The target is a nucleotidyltransferase domain-containing protein from Bacillota.

Target sequence: MFDLEVWLADYVRVMRSAFGGRVRFIGIQGSRARGEAAEGSDIDVVLILDRLDFDDLRRYREAAEALPHRELLCGFVSGADELRDWDRGELFGFYHDTRPVLGRLEELIPVPGAGDARRAVHSGACGIYHACAHNYLHERDAGLLAALLKTSRFVLRARCFCETGRYFSSLDELAERLTGADRAVLELSRGGADFEAASRVLYDWARGLIEEYAI

Starting minibinder: MFFRRRYRRLRRLLDRFFRRFGSSSSDDPDFRRELFRIIRAFRRMFFFGGFHSFRFRRVFRKTFRSELRRLLKKHGFSDDEYREILRAILQQMF

Structure prediction before any mutation:
């Protein structure tokens, strides 16, 4: 049985041994942060160092070899300055998806606000619009469609934040706030969607958001 | 470019793995076709689907791993074999 809290304690120990006081923040994202993980789920850790030079990447790789389940390690590593200057739309989702383990993100970045949420909606809609068209025309893959529907959840959360000032990570809480096409996309993301019908709904939804959130 | 150098290299590596594991399913043309279709579709979406979001790319990687694992288990591969095959694919294609 995988014990996340034991693993995170080992991760903190290993990274502090390798980098000492240079460790500014450690956190966890994704399904393990939400308590939704299965045995084989990725371990989406976040490590922020005071700086991340190329030689630090080598040191990180070597240190991580000591960790159990390193094949599941799939995270985000950055220097503090690069995170501070990260794309604000990406940082919106990043901030809200991270559970802190060591340190506080609020000490490293300006807390994302409504303008950043708008950027997240617009950028995500553009990406989903294009990717949905690409899949429909060229790949015709139900798994890719399912992945696009799951990514639409990030856009829906940002849109709900634009409207309410609150971020809802729980799908059930999010669903209570959504109506119309937004609600339809969320429900399709839960699975079982017909390829043609779901592709149309997702495409039209994303197209409408591009227009609504245009600068 | 339908057959890039990376696809040819991956095919050779996977042929070597499949021979070593001795799975009869590894010679099934339908298995091989679906395997490479999945790899190609997810790689093309990853690089050409217009996503630059770290979190969106993470969802695609996780979906790819799930699809690959499901296909391999359906054809009798162990979890250890899945991990070796995944590593080879990621090194060559991503």
């Amino acid at each position: 049985m995988f014990d996340l809290e034991v693993w995170l304690a080992d991760y903190v120990r290993v990274m502090r041994s390798a980098f000492g006081g240079r460790v500014r923040f450690i956190g966890i994202q994704g399904s393990r942060a939400r308590g939704e993980a299965a045995e084989g789920s990725d371990i989406d850790v976040v490590l922020i160092l005071d700086r991340l030079d190329f030689d630090d990447l080598r040191r990180y790789r070597e240190a991580a070899e000591a960790l159990p389940h390193r094949e599941l390690l799939c995270g985000f590593v950055s220097g503090a300055d690069e995170l501070r200057d990260w794309d604000r739309g990406e940082l919106f989702g990043f901030y809200h998806d991270t559970r802190p383990v060591l340190g506080r993100l609020e000490e490293l970045i300006p807390v994302p606000g409504a303008g950043d949420a708008r950027r997240a909606v617009h950028s995500g809609a553009c990406g989903i619009y294009h990717a949905c068209a690409h899949n429909y025309l060229h790949e015709r893959d139900a798994g890719l469609l399912a992945a696009l529907l799951k990514t639409s959840r990030f856009v829906l959360r940002a849109r709900c934040f634009c409207e309410t000032g609150r971020y809802f990570s729980s799908l059930d809480e999010l669903a209570e706030r959504l109506t119309g096409a937004d609600r339809a996309v969320l429900e399709l993301s839960r699975g079982g969607a017909d390829f043609e019908a779901a592709s149309r709904v997702l495409y039209d939804w994303a197209r409408g958001l591009i227009e609504e959130y245009a600068i | 470019m339908f057959f890039r150098r990376r696809y040819r290299r991956l095919r050779r590596l996977l042929d070597r793995f499949f021979r070593r594991f001795g799975s009869s399913s590894s010679d099934d043309p339908d298995f091989r076709r679906e395997l490479f279709r999945i790899i190609r579709a997810f790689r093309r979406m990853f690089f050409f689907g217009g996503f630059h979001s770290f979190r969106f790319r993470r969802v695609f990687r996780k979906t790819f791993r799930s699809e690959l694992r499901r296909l391999l288990k359906k054809h009798g591969f162990s979890d250890d074999e899945y991990r070796e095959i995944l590593r080879a694919i990621l090194q060559q294609m991503f």

Every structure and binding outcome here is predicted rather than measured.

We begin with F56L/R65K, which our model suggests hinders recognition of the target. In helix 3 of the starting binder, F56 rests against the target's G124, T151 and F154, and R65 forms a salt bridge with the target's D42. The variant cannot be placed reliably, so we have no new contacts to inspect. Leucine may fill the ring's space poorly, but either mutation could be responsible.

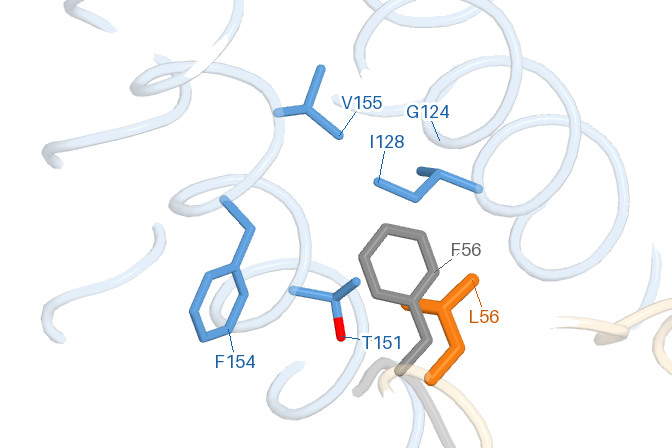
F56L beside target residues G124, T151 and F154, with the old side chain in gray, the new one in orange and the target's residues in blue. These views use one predicted model apiece and draw its polar contacts as dashes; the text counts only contacts that most of the models share.

It seems that R58Q/K62R/R69N, placed in the parent, meaning our best design so far, is unfavorable to predicted binding. All three sit in helix 3. The binder's R58 hydrogen-bonds to target Q29 and pairs with the acidic D44 and D97. Binder K62 also pairs with D44, while R69 has no lasting partner. No dependable complex emerges, plausibly because glutamine cannot supply the charge that R58 brings to this acidic patch.

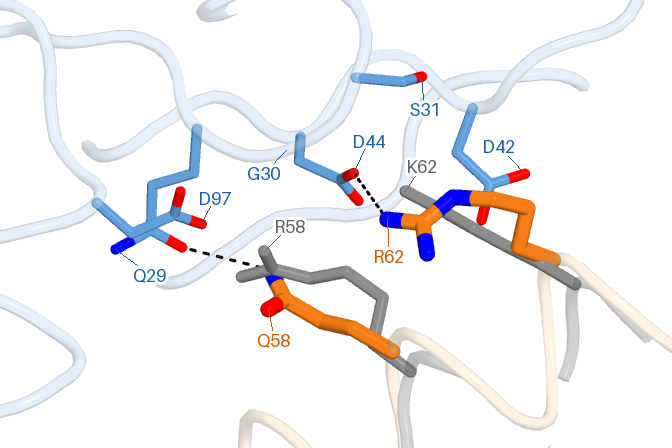
R58Q/K62R with target residues Q29, D42, D44 and D97.

Next we assess K62E alone, and the variant is predicted to bind about as strongly as the parent. The salt bridge to target D44 gives way to two negative charges close together, although the glutamate gains a hydrogen bond to target S31. That salt bridge appears dispensable. We keep the starting design.

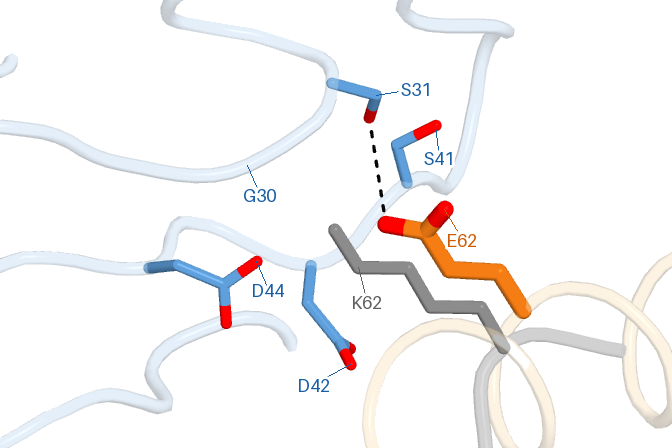
K62E with target residues S31, D42 and D44.

Our model suggests that F2S has little effect on recognition of the target. Binder position 2 lies in a loop, where neither phenylalanine nor serine holds a steady contact with the target. Elsewhere, binder F54 picks up a contact with target F94, without evident benefit, and the parent stays.

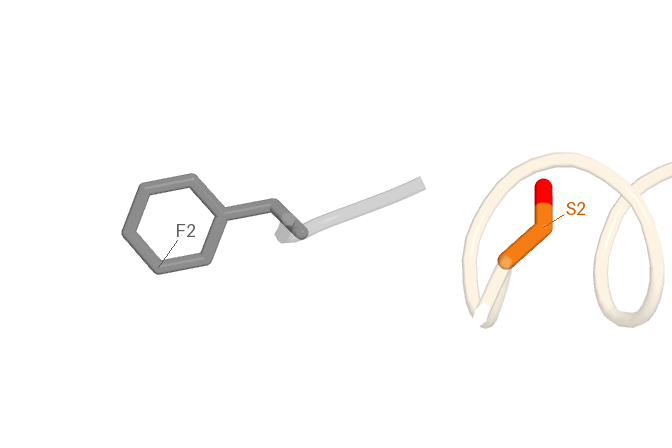
F2S, with the old binder laid onto the new pose and no target residue near enough to draw.

Placed in the parent, F48Q/R55Q appears favorable to predicted binding. The backbone of binder F48, in helix 2, hydrogen-bonds to target H130. Q48 only grazes H130 and H134, and the neighboring binder G49 takes up the bond. In helix 3, Q55 keeps the arginine's contact with target F154 but loses the one with G93. Neither the ring at 48 nor the charge at 55 seems necessary, though the contacts don't explain the gain or tell us which mutation supplies it. This variant becomes the parent.

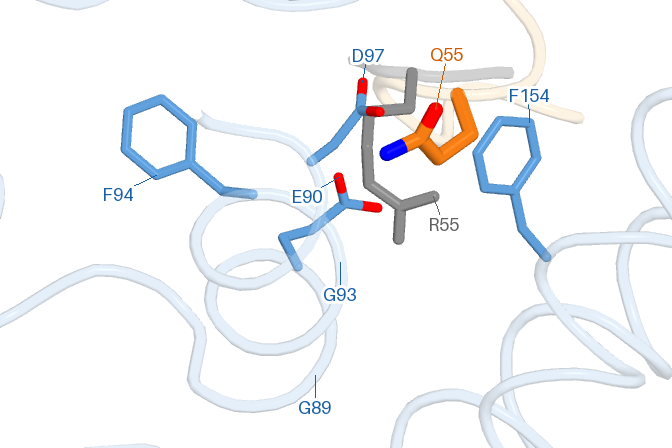
R55Q with target residues E90, G93, D97 and F154.

When we assess A41R/F42Y/R58Y, the variant is predicted to bind far less strongly than the parent. In the parent's helix 2, A41 lies against target E139 and F42 against target L144, while in helix 3, R58 bridges the target's D44 and D97. The model finds no convincing arrangement for the variant. Crowding at 41, a hydroxyl beside a nonpolar contact at 42 and the lost charge at 58 are all possible causes.

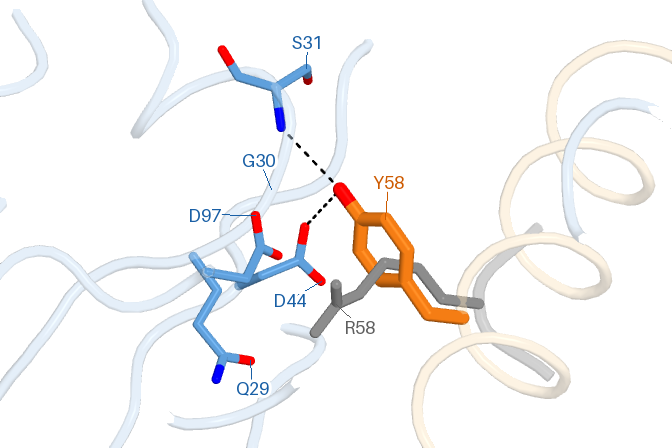
R58Y with target residues Q29, D44 and D97.

Our model suggests that A41E/F51Q/F54H greatly hinders recognition. Binder E41 brings a negative charge close to target D141. In the binder's loop, F51 touches the target's G127, I128 and T151, whereas glutamine finds no stable partner. Binder H54 exchanges the phenylalanine's packing against target E90 for a backbone hydrogen bond, and also reaches target Q29 and F76. Meanwhile, binder M45 comes away from the target's A131, H134 and N135. The lost packing and the repulsion may outweigh the new polar contacts, and we carry none of this forward.

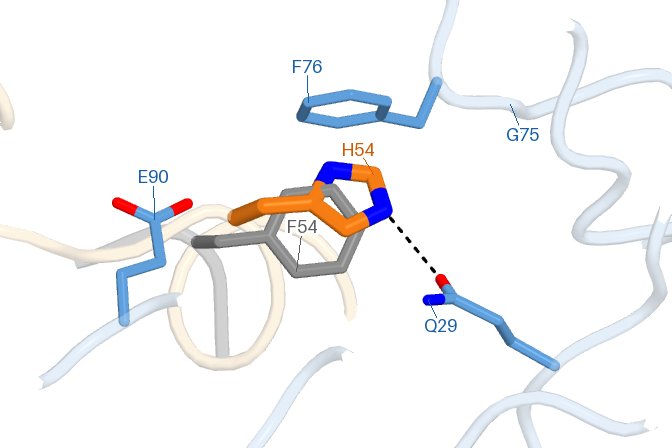
F54H with target residues Q29, G75, F76 and E90.

K62E, now placed in the parent carrying F48Q/R55Q, seems inconsequential for predicted binding. Here the lysine hydrogen-bonds to target S31, and glutamate does the same despite sitting near target D44. The position again tolerates either charge, and the parent is unchanged.

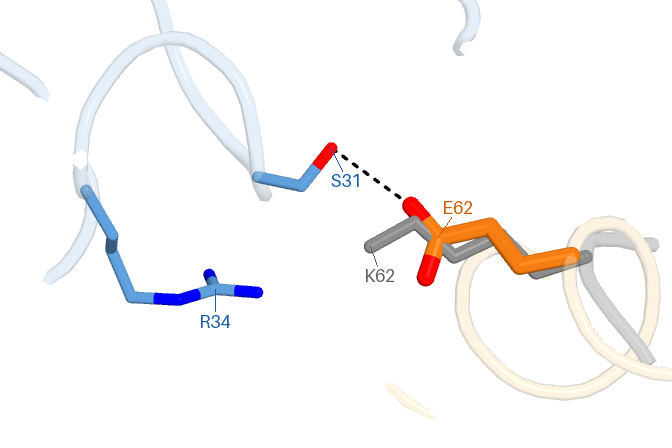
K62E with target residues S31 and R34.

For A41E/V59T, the computed binding is far weaker than the parent's. Binder A41 and V59 normally nestle against target E139 and A147, respectively, and with the mutations there is no trustworthy pose to examine. Glutamate puts a larger, acidic side chain by an acidic surface, and threonine puts a hydroxyl into a nonpolar contact. Either could be costly, and this step cannot separate them.

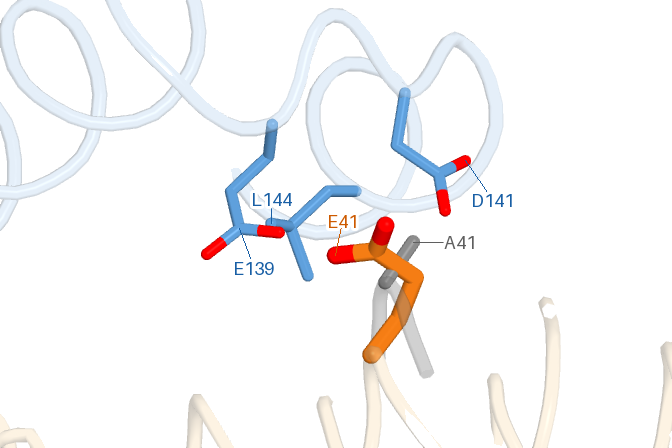
A41E with target residues E139, D141 and L144.

Our model suggests that F42W/F51I/K62E enhances recognition of the target. Where binder F42 meets only target L144, the broader tryptophan covers G143, L144 and A147. Binder I51 gives up the phenylalanine's contacts and just brushes target A131 and L148, while binder F56 gains target G124 and I128, and binder S53 hydrogen-bonds to target E90. The binder's E62 loses the bond to target S31 and lies near D44. Since K62E alone makes little difference in this parent, the gain probably involves one or both hydrophobic mutations. All three go into the new parent.

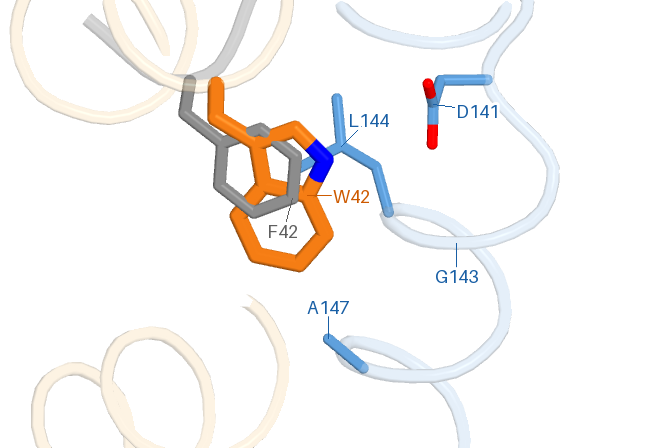
F42W with target residues G143, L144 and A147.

It seems that F54I/F56A is unfavorable to predicted binding in this parent. Binder I54 keeps the backbone hydrogen bond to target E90 and adds a contact with F76. At binder position 56, however, a ring spanning target G124, I128 and T151 shrinks to a methyl group that hardly reaches T151. Binder V59 and F60 lose touch with T151 too, and S53 loses its bond to E90. The missing ring is a likely cause, although it is not tested alone.

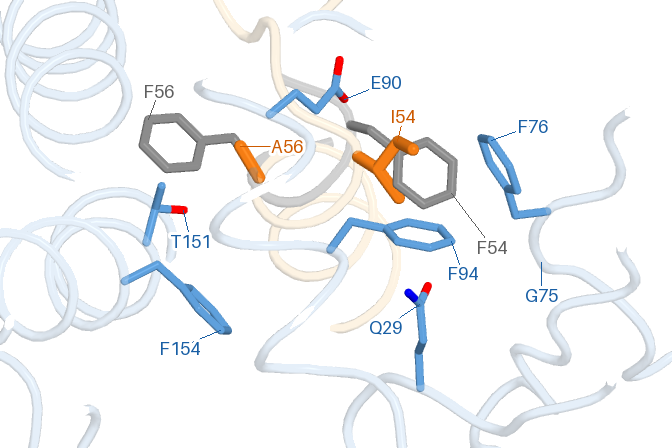
F54I/F56A with target residues F76, E90, T151 and F154.

We then assess F46I/G49A/F64L, and the variant is expected to bind about as strongly as the parent. Binder positions 46 and 64, in helices 2 and 3, make no persistent target contact before or after. In the loop, A49 settles against target H134, which glycine only skims, while binder R61 loses a salt bridge to target D44. These modest nonpolar changes appear tolerated, but they are not kept.

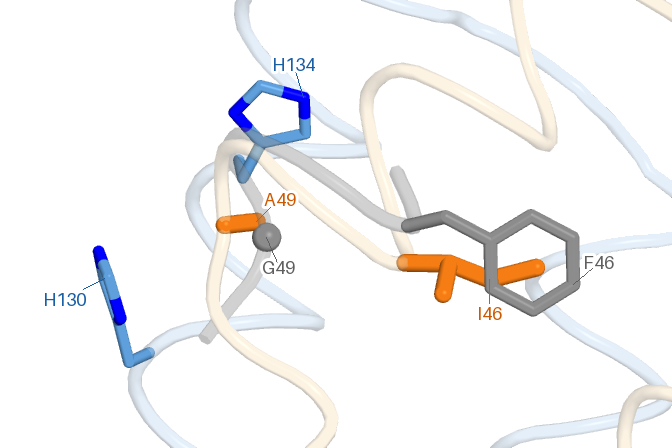
F46I/G49A with target residues H130 and H134.

The next step returns to F2S, and in this parent our model suggests that it enhances recognition. Neither side chain engages the target in any lasting way. A like-charge approach between binder D79 and target E39 disappears, which might help, but the contacts at position 2 offer no explanation. With a different outcome from the same mutation earlier, we should be wary of drawing a rule. The serine is carried forward.

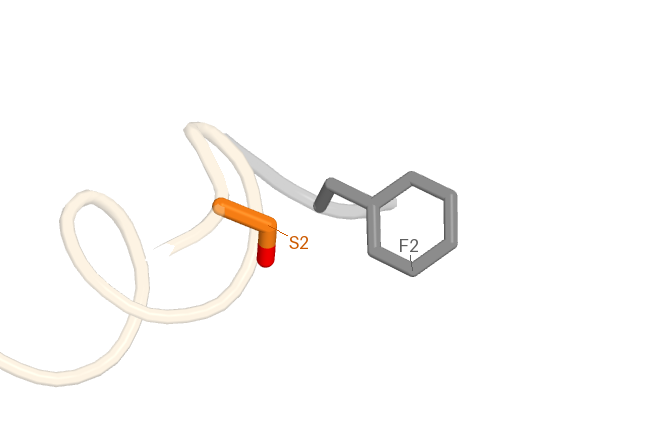
F2S, with the previous binder overlaid on the new pose and no target residue within drawing range.

Placed in the parent, F60E/T63K appears highly unfavorable to predicted binding. From helix 3, binder F60 lies across the target's L144, A147, L148 and T151, and binder T63 leans on A147. The variant has no well-defined position on the target. Both mutations bring charges to a largely nonpolar surface, where they would probably have to shed water with little in return.

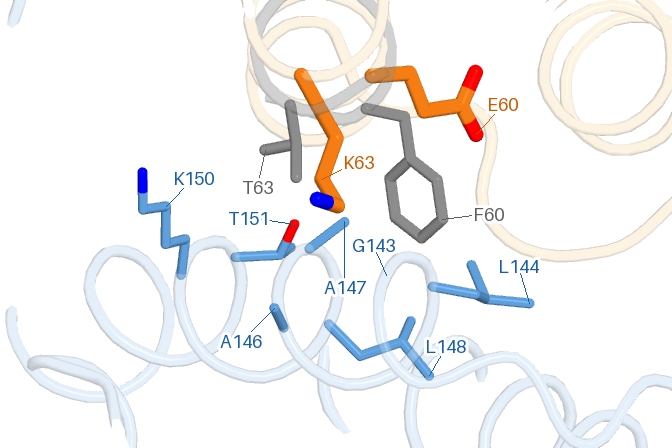
F60E/T63K with target residues L144, A147, L148 and T151.

When A41R/G49P is assessed, the modelled binding is far weaker than the parent's. Binder R41 keeps the alanine's contact with target E139 and adds a salt bridge to D141, and binder P49 presses against target H130, which glycine scarcely meets. Yet binder R37 loses its own bridge to D141, and W42 loses target G143 and A147. The arginine may displace its neighbors, or proline may distort the loop. A new salt bridge has to be weighed against what disappears around it.

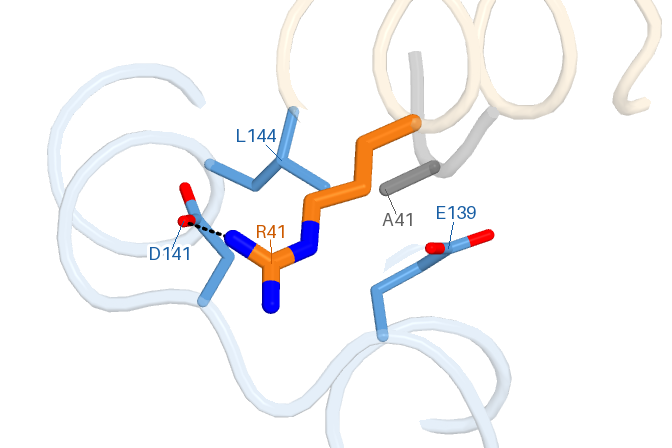
A41R with target residues E139, D141 and L144.

The best design overall carries F2S/F42W/F48Q/F51I/R55Q/K62E. It is predicted to bind far better than the starting design, and its interface is modelled with confidence.

Its sequence is: MSFRRRYRRLRRLLDRFFRRFGSSSSDDPDFRRELFRIIRAWRRMFFQGGIHSFQFRRVFRETFRSELRRLLKKHGFSDDEYREILRAILQQMF

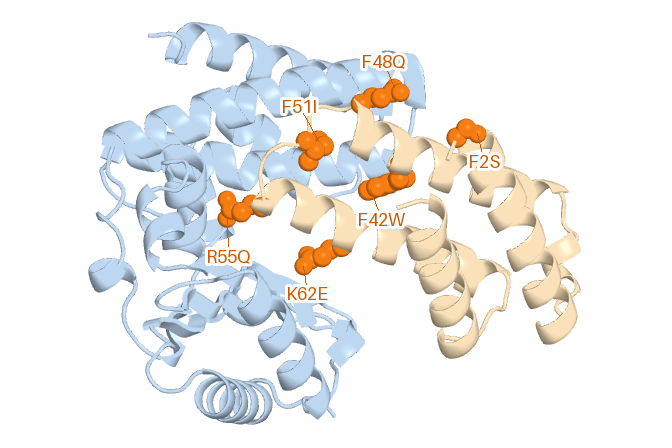
The whole final complex, with the target in pale blue, the binder in pale orange and the side chains that differ from the start as orange spheres.

So what does this target want from a binder? The predictions favor broad hydrophobic coverage of its helical surface. The binder's large rings, W42, F56 and F60, together with M45, V59 and T63, cover the area around target I128, A131, L144, A147, L148 and T151. Variants that shrink binder position 56, or make 59 polar or 60 and 63 charged, fare worse, although these mutations always come in combinations.

Around that core, the favored design meets the target's acidic residues with arginines: binder R37 pairs with target D141, R44 with E139, R58 with D44 and D97, and R61 and R65 with D42. Both variants that replace R58 lose ground, again alongside other mutations. Positive charge is not needed everywhere, since binder position 55 accepts glutamine and 62 accepts glutamate, and target E90 is held by hydrogen bonds from binder S53 and the backbone of F54.

Finally, the predictions favor keeping binder position 41 small. Every variant with arginine or glutamate there fares far worse, which hints at limited room whatever the charge, though no step isolates it. Keep the large rings on the nonpolar surface and the arginine at 58, and avoid bulk at 41 and charge in the hydrophobic core.